Designing a minibinder for a fucolectin-1-like protein

The target was a fucolectin-1-like protein from the acorn worms, Enteropneusta. Its sequence, which may be one domain of the protein, was: MPFDREMTTQPCPVVPNKTSVAKCTVSALAHAIILQACTNPEVLRNIAVGKAASQSSTNKKQGGVAELAVDGNKNTDLRAGKSCTWTNKEFQPWWKLDLGSSKDVYQVVITNRQDCCSFRLKNAEVRVGDDPKHENNPVCGMMVMGKRSRQETVTMNCGCGESMQGRYVSIQLKDKTQQMHLCEVEVMTL

The starting binder was 64 residues long: MKTILEVIIKNGETRMFLIDPKKDKDGKKNPADEVYDLDPEEMDEKDWKIIAEEDDWTLTIIRE

Folding the sequences together gives this model.
């Protein structure tokens, strides 16, 4: 696809910050970087591999520990590959990643279970911020709803024109009781 | 008493319901796609068994 499509001629996507419209119209340098991130994923790099992960619970019978989402293995077959996290069936299960320091996060990319039960990802909400209590951090992208909850790859764009800064990345299923599976979580920065 | 995943297969059409035995005095069934996002068009019997096992449900399959 040609690189010459100009984002300044279109409304910016909704960002999770109440001042997002004003911040979306930043300097030309920041605008150019964002255009590359939105149209060419090769300029983004994953910084999540091997970082400290935790989750609300781990299904002890299955062993789907939180670190499986950041081991670099994107195998979507949970039952055969044992490559995905697995929480207990509980209200609003969560998974959290500590990047070690505050980073400029452009995207969070979720590799979803595909051997069964991909729908369990519905209502997933991603937050990025510096508060160790993930509920206090701003939302990155839009909640996973509808057919997105069954896709193999779900990409959360943290903003148009800007990154979100954060040390912690969290994923939580909102307003439901469910088991959560994450086969890989990639945190994309420049 | 376990929740029941009832799968009804009639004329090639699959319909799925969740039944809470404690609340089924009037025979009410909840369409599974409305209460749990189970889409019968995207699933087969292997999926039904896996879901019932992982959620600790009783699976009932009715072929008409």
């Amino acid at each position: 696809m040609p690189f010459d499509r100009e984002m300044t001629t279109q409304p910016c996507p909704v960002v999770p910050n109440k001042t997002s419209v004003a911040k979306c119209t930043v300097s030309a340098l920041a605008h150019a970087i964002i255009l590359q991130a939105c149209t060419n994923p090769e300029v983004l790099r994953n910084i999540a591999v091997g970082k400290a992960a935790s989750q609300s619970s781990t299904n002890k019978k299955q062993g789907g520990v939180a670190e499986l989402a950041v081991d670099g293995n994107k195998n979507t077959d949970l039952r055969a590959g044992k490559s995905c996290t697995w929480t207990n069936k509980e209200f609003q299960p969560w998974w959290k990643l500590d990047l070690g320091s505050s980073k400029d996060v452009y995207q969070v990319v979720i590799t979803n279970r595909q051997d069964c039960c991909s729908f369990r990802l519905k209502n997933a909400e991603v937050r990025v911020g510096d508060d160790p209590k993930h509920e206090n951090n701003p939302v990155c992208g839009m909640m996973v709803m509808g057919k997105r909850s069954r896709q193999e790859t779900v990409t959360m764009n943290c903003g148009c024109g800007e990154s979100m800064q954060g040390r912690y990345v969290s994923i939580q299923l909102k307003d439901k009781t469910q088991q959560m599976h994450l086969c890989e979580v990639e945190v994309m920065t420049l | 008493m376990k929740t029941i995943l009832e799968v009804i297969i009639k004329n090639g059409e699959t319909r799925m319901f969740l039944i809470d035995p404690k609340k089924d005095k009037d025979g009410k069934k909840n369409p599974a796609d409305e209460v749990y996002d189970l889409d019968p068009e995207e699933m087969d019997e292997k999926d039904w068994k896996i879901i019932a096992e992982e959620d600790d449900w009783t699976l009932t399959i009715i072929r008409e």

The site on the target was made mostly of loops. It was rich in positive charge, from Arg79, Lys89, Arg113, Arg120, Lys122, Arg150 and Lys176, while Trp86, Cys116, Cys117 and Phe119 offered nonpolar surface. All the structures and effects on binding described here came from computational prediction, and none from laboratory measurement.

The binder met this site with its first helix and a loop. Each candidate was built on the current lead, the best design so far, and compared with it. At first, that was the starting design.

The first candidate changed Ile51 to Glu and Asp55 to Glu in the helix; the binder was now predicted to bind far less readily. Ile51 had rested against the target's Phe119, while Asp55 had made salt bridges to the target's Lys89 and Arg120 and a hydrogen bond to its Gln179. No reliable binding arrangement emerged. A charge beside an aromatic ring may have been costly, as may a longer acid at position 55.

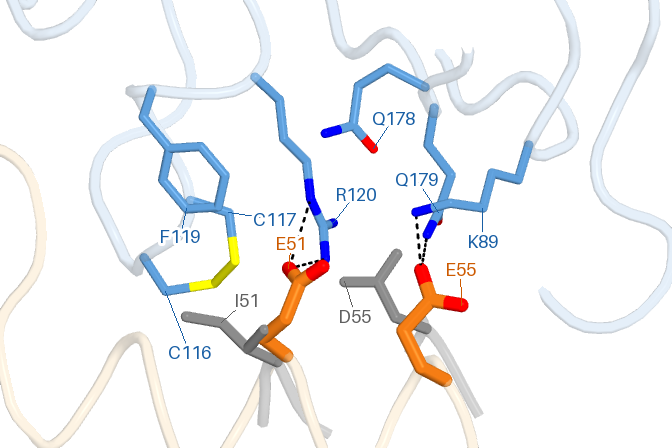
Ile51 to Glu and Asp55 to Glu near target Lys89, Phe119 and Arg120, with old side chains gray, new ones orange and target residues blue. The close-ups each come from a single predicted structure, whose polar contacts are dashed; some don't hold up in repeat predictions, and the text doesn't count them.

Changing Asp37 to Ala and Asp39 to Ala, both in the loop, likely disfavored complex formation, and by a large predicted margin. Asp37 had formed a salt bridge with the target's Lys122, whereas Asp39 had only grazed its Arg150. The binder could not be placed with confidence, and since alanine carries no charge, losing the bridge was a plausible cause.

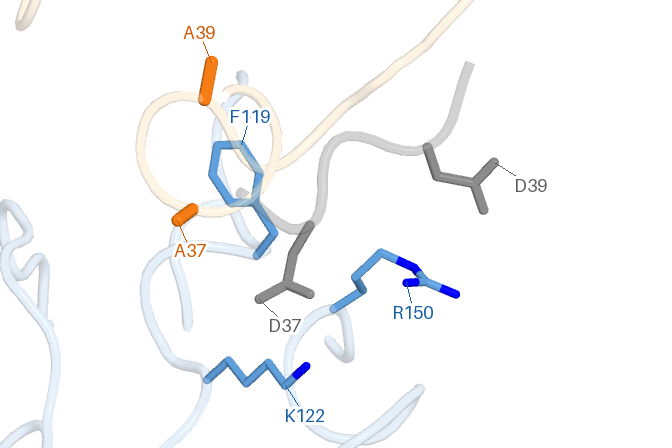
Asp37 to Ala and Asp39 to Ala, overlaid on the earlier pose, near target Lys122 and Arg150.

With Ile50 to Val and Ile51 to Val in the helix, the binder was expected to bind much less avidly. Each side chain was just one carbon smaller, and they still reached the target's Cys116 and Phe119, respectively. But the target's Arg79 lost both its packing against position 50 and its salt bridge to the binder's Glu54. The extra bulk may have helped hold that charge pair in place.

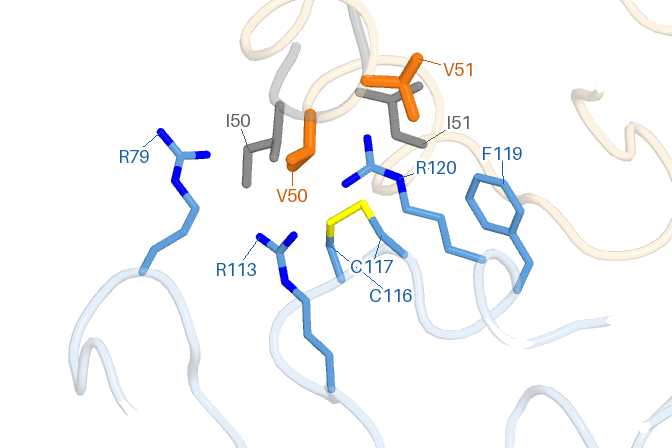
Ile50 to Val and Ile51 to Val, with target Arg79, Cys116 and Phe119.

Next came Asp37 to Thr in the loop and Ile51 to Phe in the helix; predicted binding fell sharply. Threonine lacked the charge that had paired with the target's Lys122, and phenylalanine, though nonpolar, may have been too bulky against its Phe119. The modelled complex was too uncertain to confirm either idea.

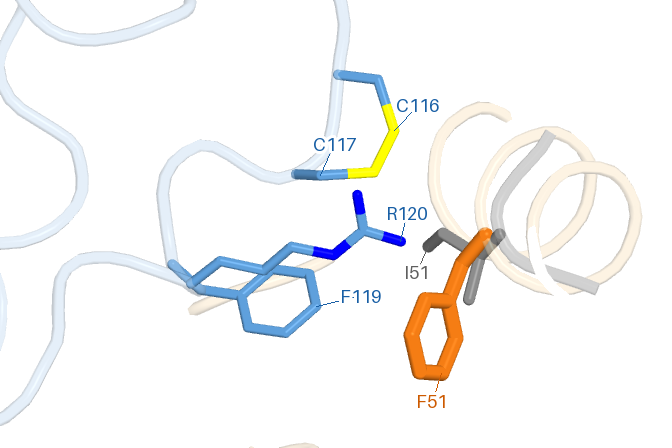
Ile51 to Phe, with target Cys116, Cys117 and Phe119.

Ile50 to Ala and Asp55 to Glu, in the helix, were computed to disfavor complex formation strongly. Ala50 kept the target's Cys116 but lost its Arg79, and Glu55 made neither of the aspartate's salt bridges. The binder shifted, so that its Asp47 lay against the target's Phe119 and its Tyr36 left the target's Phe119 and Gln178. Keeping the charge at position 55 was not enough in this pairing.

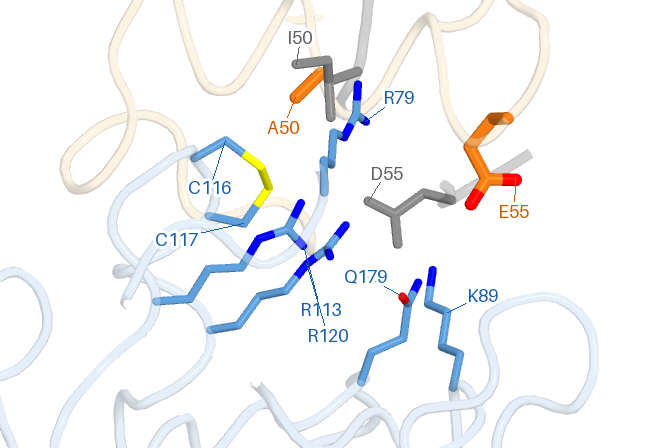
Ile50 to Ala and Asp55 to Glu, with target Arg79, Lys89, Cys116 and Arg120.

With Leu38 to Trp in the loop and Ile50 to Asp in the helix, the prediction was for far weaker binding. Leu38 had leaned on the target's Phe119, and Ile50 on its Arg79 and Cys116. No dependable pose remained. An acid might seem suited to a nearby arginine, but it sacrificed nonpolar surface, and tryptophan may have crowded the loop.

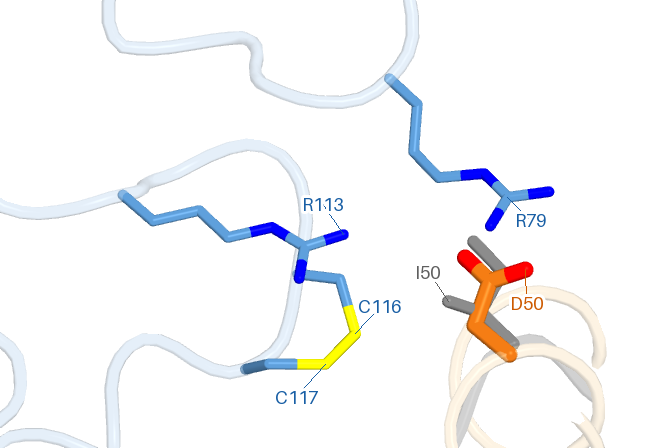
Ile50 to Asp, overlaid on the earlier pose, near target Arg79 and Cys116.

Another candidate changed Glu54 to Asp and Asp55 to Tyr in the helix; the modelled binder now bound far less readily. Glu54 had bridged the target's Arg79, Arg113 and Arg120 while lying against its Trp86. The binder's placement became uncertain. Aspartate may have been too short to span those arginines, and tyrosine removed the neighboring charge altogether.

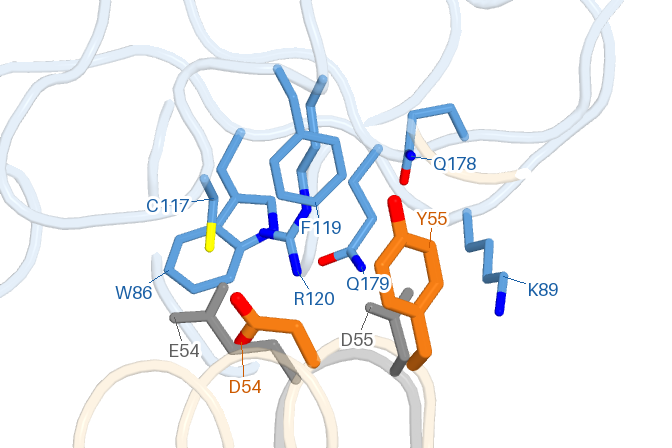
Glu54 to Asp and Asp55 to Tyr, overlaid on the earlier pose, near target Trp86, Lys89 and Arg120.

Tyr36 to Phe in the loop and Ile51 to Gln in the helix likely hindered complex formation, severely so in the prediction. Phenylalanine lacked the hydroxyl available for hydrogen bonding to the target's Gln178, and glutamine put a polar group where isoleucine had met its Phe119. Either could explain why no convincing complex appeared.

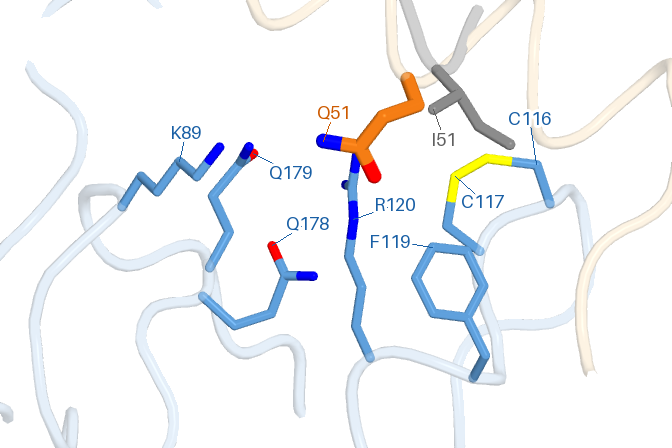
Ile51 to Gln, with target Cys117, Phe119 and Arg120.

With Tyr36 to Val in the loop and Asp47 to Leu in the helix, the binder was expected to hold the target much less tightly. Asp47 had only brushed the target's Asp115 and Cys116, so losing the tyrosine's reach to its Phe119 and Gln178 seemed the simpler explanation. There was no trustworthy pose to check, and the starting design remained the current lead.

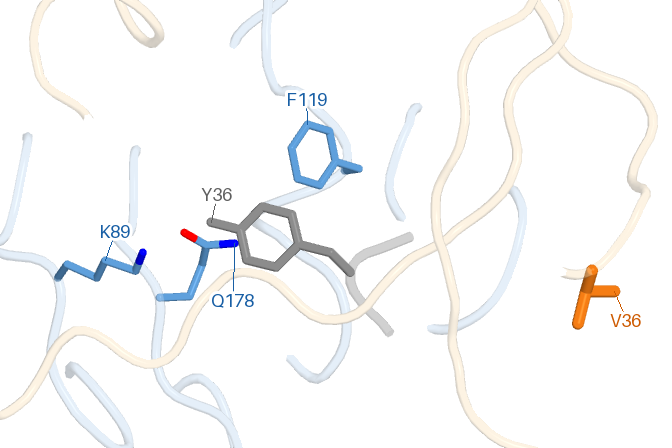
Tyr36 to Val, overlaid on the earlier pose, near target Phe119 and Gln178.

Then came Asp39 to Asn and Glu42 to Thr in the loop; the binder was now predicted to bind more readily. Both acids had been at the fringe of the target's Arg150. Asn39 made no lasting contact and Thr42 stayed marginal, while the backbone of the binder's Asp55 gained a hydrogen bond to the target's Lys89. Removing two charges may have eased repulsion within an acidic loop, though the local contacts did not explain the gain. This candidate became the current lead.

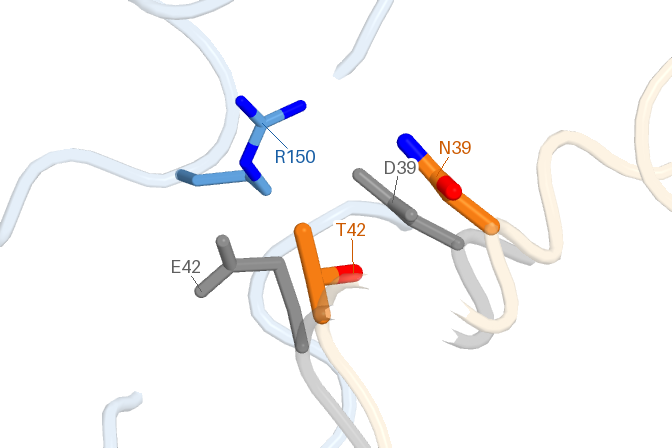
Asp39 to Asn and Glu42 to Thr, with target Arg150.

On that background, Glu53 to Leu and Asp55 to Ala in the helix were predicted to disfavor complex formation heavily. Leu53 could not keep the salt bridge to the target's Arg79, and Ala55 let go of its Lys89, Arg120 and Gln179. The binder moved, taking Tyr36 away from the target's Phe119 and Gln178. The two acids together had probably helped set its orientation.

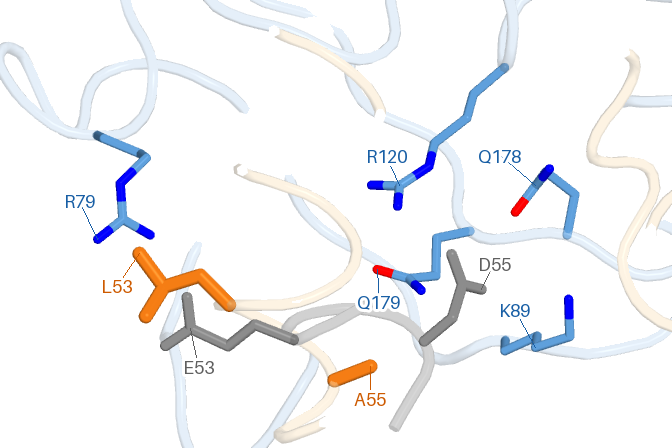
Glu53 to Leu and Asp55 to Ala, with target Arg79, Lys89 and Arg120.

With Tyr36 to His and Asp37 to Glu in the loop, the computed binding was far less avid. Neither new residue held on to the target, so the links to its Phe119, Gln178 and Lys122 disappeared, and the binder's Leu38 also left that phenylalanine. Although a ring replaced a ring and an acid replaced an acid, this loop seemed to need a more exact fit.

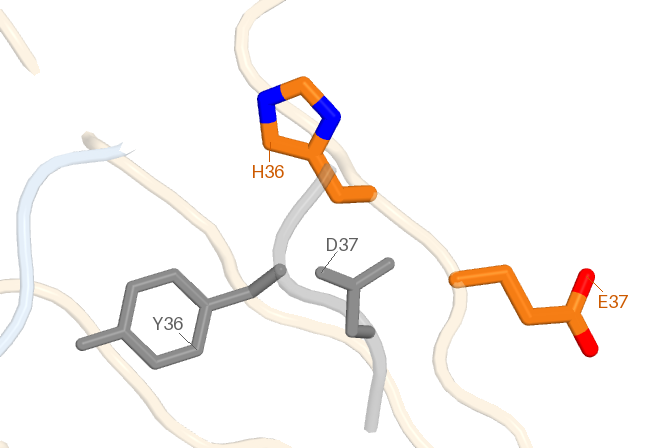
Tyr36 to His and Asp37 to Glu, with the old binder overlaid on the new pose and no target residue near enough to draw.

The next candidate changed Asp47 to Glu and Glu54 to Ala in the helix; expected binding dropped steeply. No clear arrangement was found. Asp47 had been peripheral, so suspicion fell mainly on position 54, where alanine could not pair with the three target arginines.

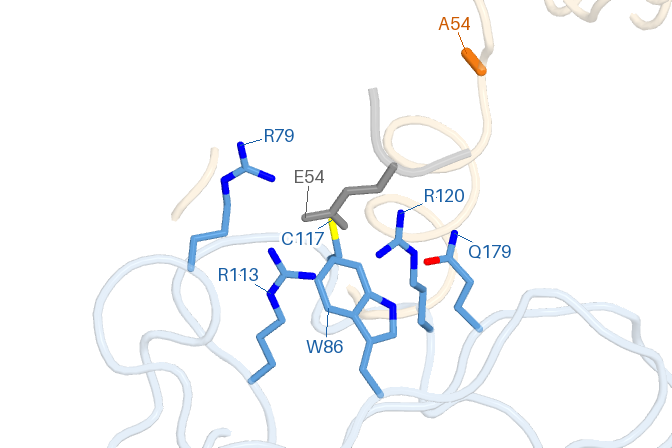
Glu54 to Ala, overlaid on the earlier pose, near target Arg79, Trp86, Arg113 and Arg120.

Ile50 to Gly and Asp55 to Gln, also in the helix, likely worked against complex formation, with a large predicted loss. Gly50 lost the target's Arg79 and scarcely reached its Cys116, and the neutral Gln55 kept none of the aspartate's partners. The binder slid, pulling Tyr36 and Leu38 off the target's Phe119. Glycine may also have loosened the helix.

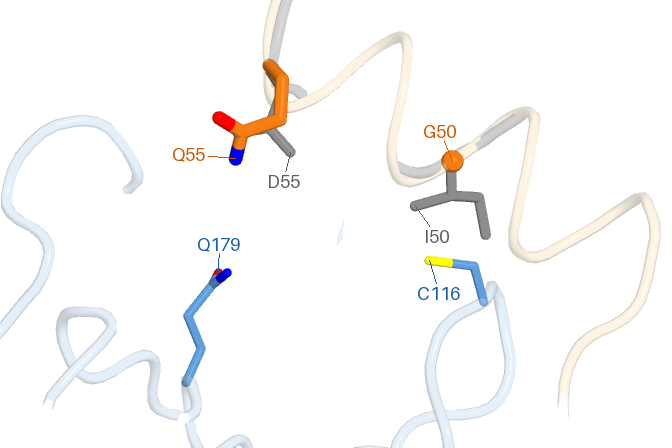
Ile50 to Gly and Asp55 to Gln, with the old binder overlaid on the new pose, near target Cys116 and Gln179.

With Thr14 to Ile in the second strand and Trp57 to Phe in a loop after the helix, the binder was predicted to bind more avidly. Before and after, position 14 had no stable target contact and position 57 only skimmed the target's Lys89. Elsewhere, the binder's Thr42 settled against the target's Arg150, while Tyr36 left the target's Phe119. These contacts offered no clear explanation, though the changes may have suited the binder's own fold. Both were carried into the current lead.

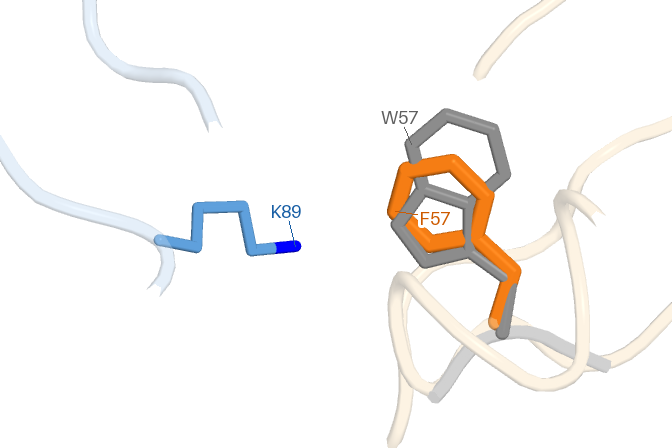
Trp57 to Phe, with target Lys89.

A further candidate changed two loop residues, Lys28 to Ser and Thr42 to Glu; the binder was now expected to bind less readily. Position 28 made no steady contact either way. The restored Glu42 packed against the target's Phe119 and Arg150 and formed salt bridges with its Lys122 and Arg150, while the binder's Glu54 lost a backbone hydrogen bond to the target's Gln179. The cause of the decline was unclear, but extra salt bridges did not guarantee a better prediction.

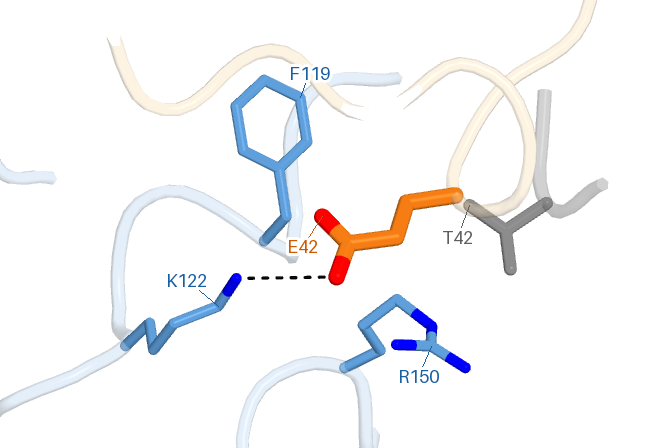
Thr42 to Glu, with target Phe119, Lys122 and Arg150.

The best design therefore carried Thr14 to Ile, Asp39 to Asn, Glu42 to Thr and Trp57 to Phe. It had a confidently modelled interface and was predicted to be far better than the start: MKTILEVIIKNGEIRMFLIDPKKDKDGKKNPADEVYDLNPETMDEKDWKIIAEEDDFTLTIIRE

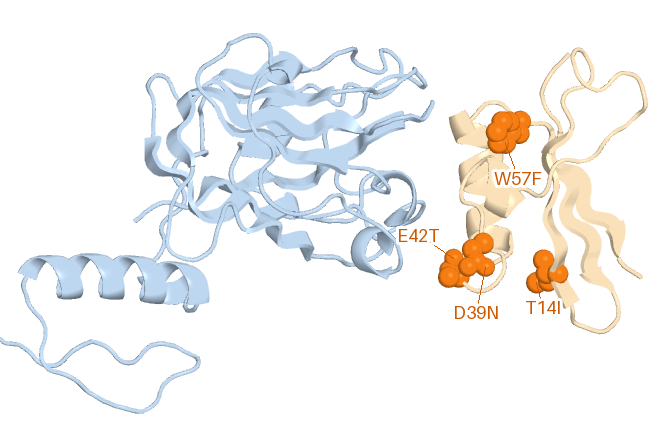
The final complex, with the target pale blue, the binder pale orange and side chains that differ from the start as orange spheres.

So what did this target want? On the binder's helix, the predictions favored acids of particular lengths: Glu53 for the target's Arg79, Glu54 for its Arg79, Arg113 and Arg120, and Asp55 for its Lys89, Arg120 and Gln179. They favored medium-sized nonpolar side chains nearby, with Ile50 against the target's Arg79 and Cys116, and Leu38, Met43 and Ile51 around the target's Phe119. In the binder's loop, they favored Tyr36 for the target's Gln178, Asp37 for its Lys122 and Lys176, and neutral polar residues at positions 39 and 42.

Because changes came in pairs, each of these preferences remained an inference. Still, the predictions argued against shrinking, enlarging or adding polarity to the nonpolar contacts, and against resizing or neutralizing the anchoring acids. They favored keeping that center intact and making changes at its edges and beyond.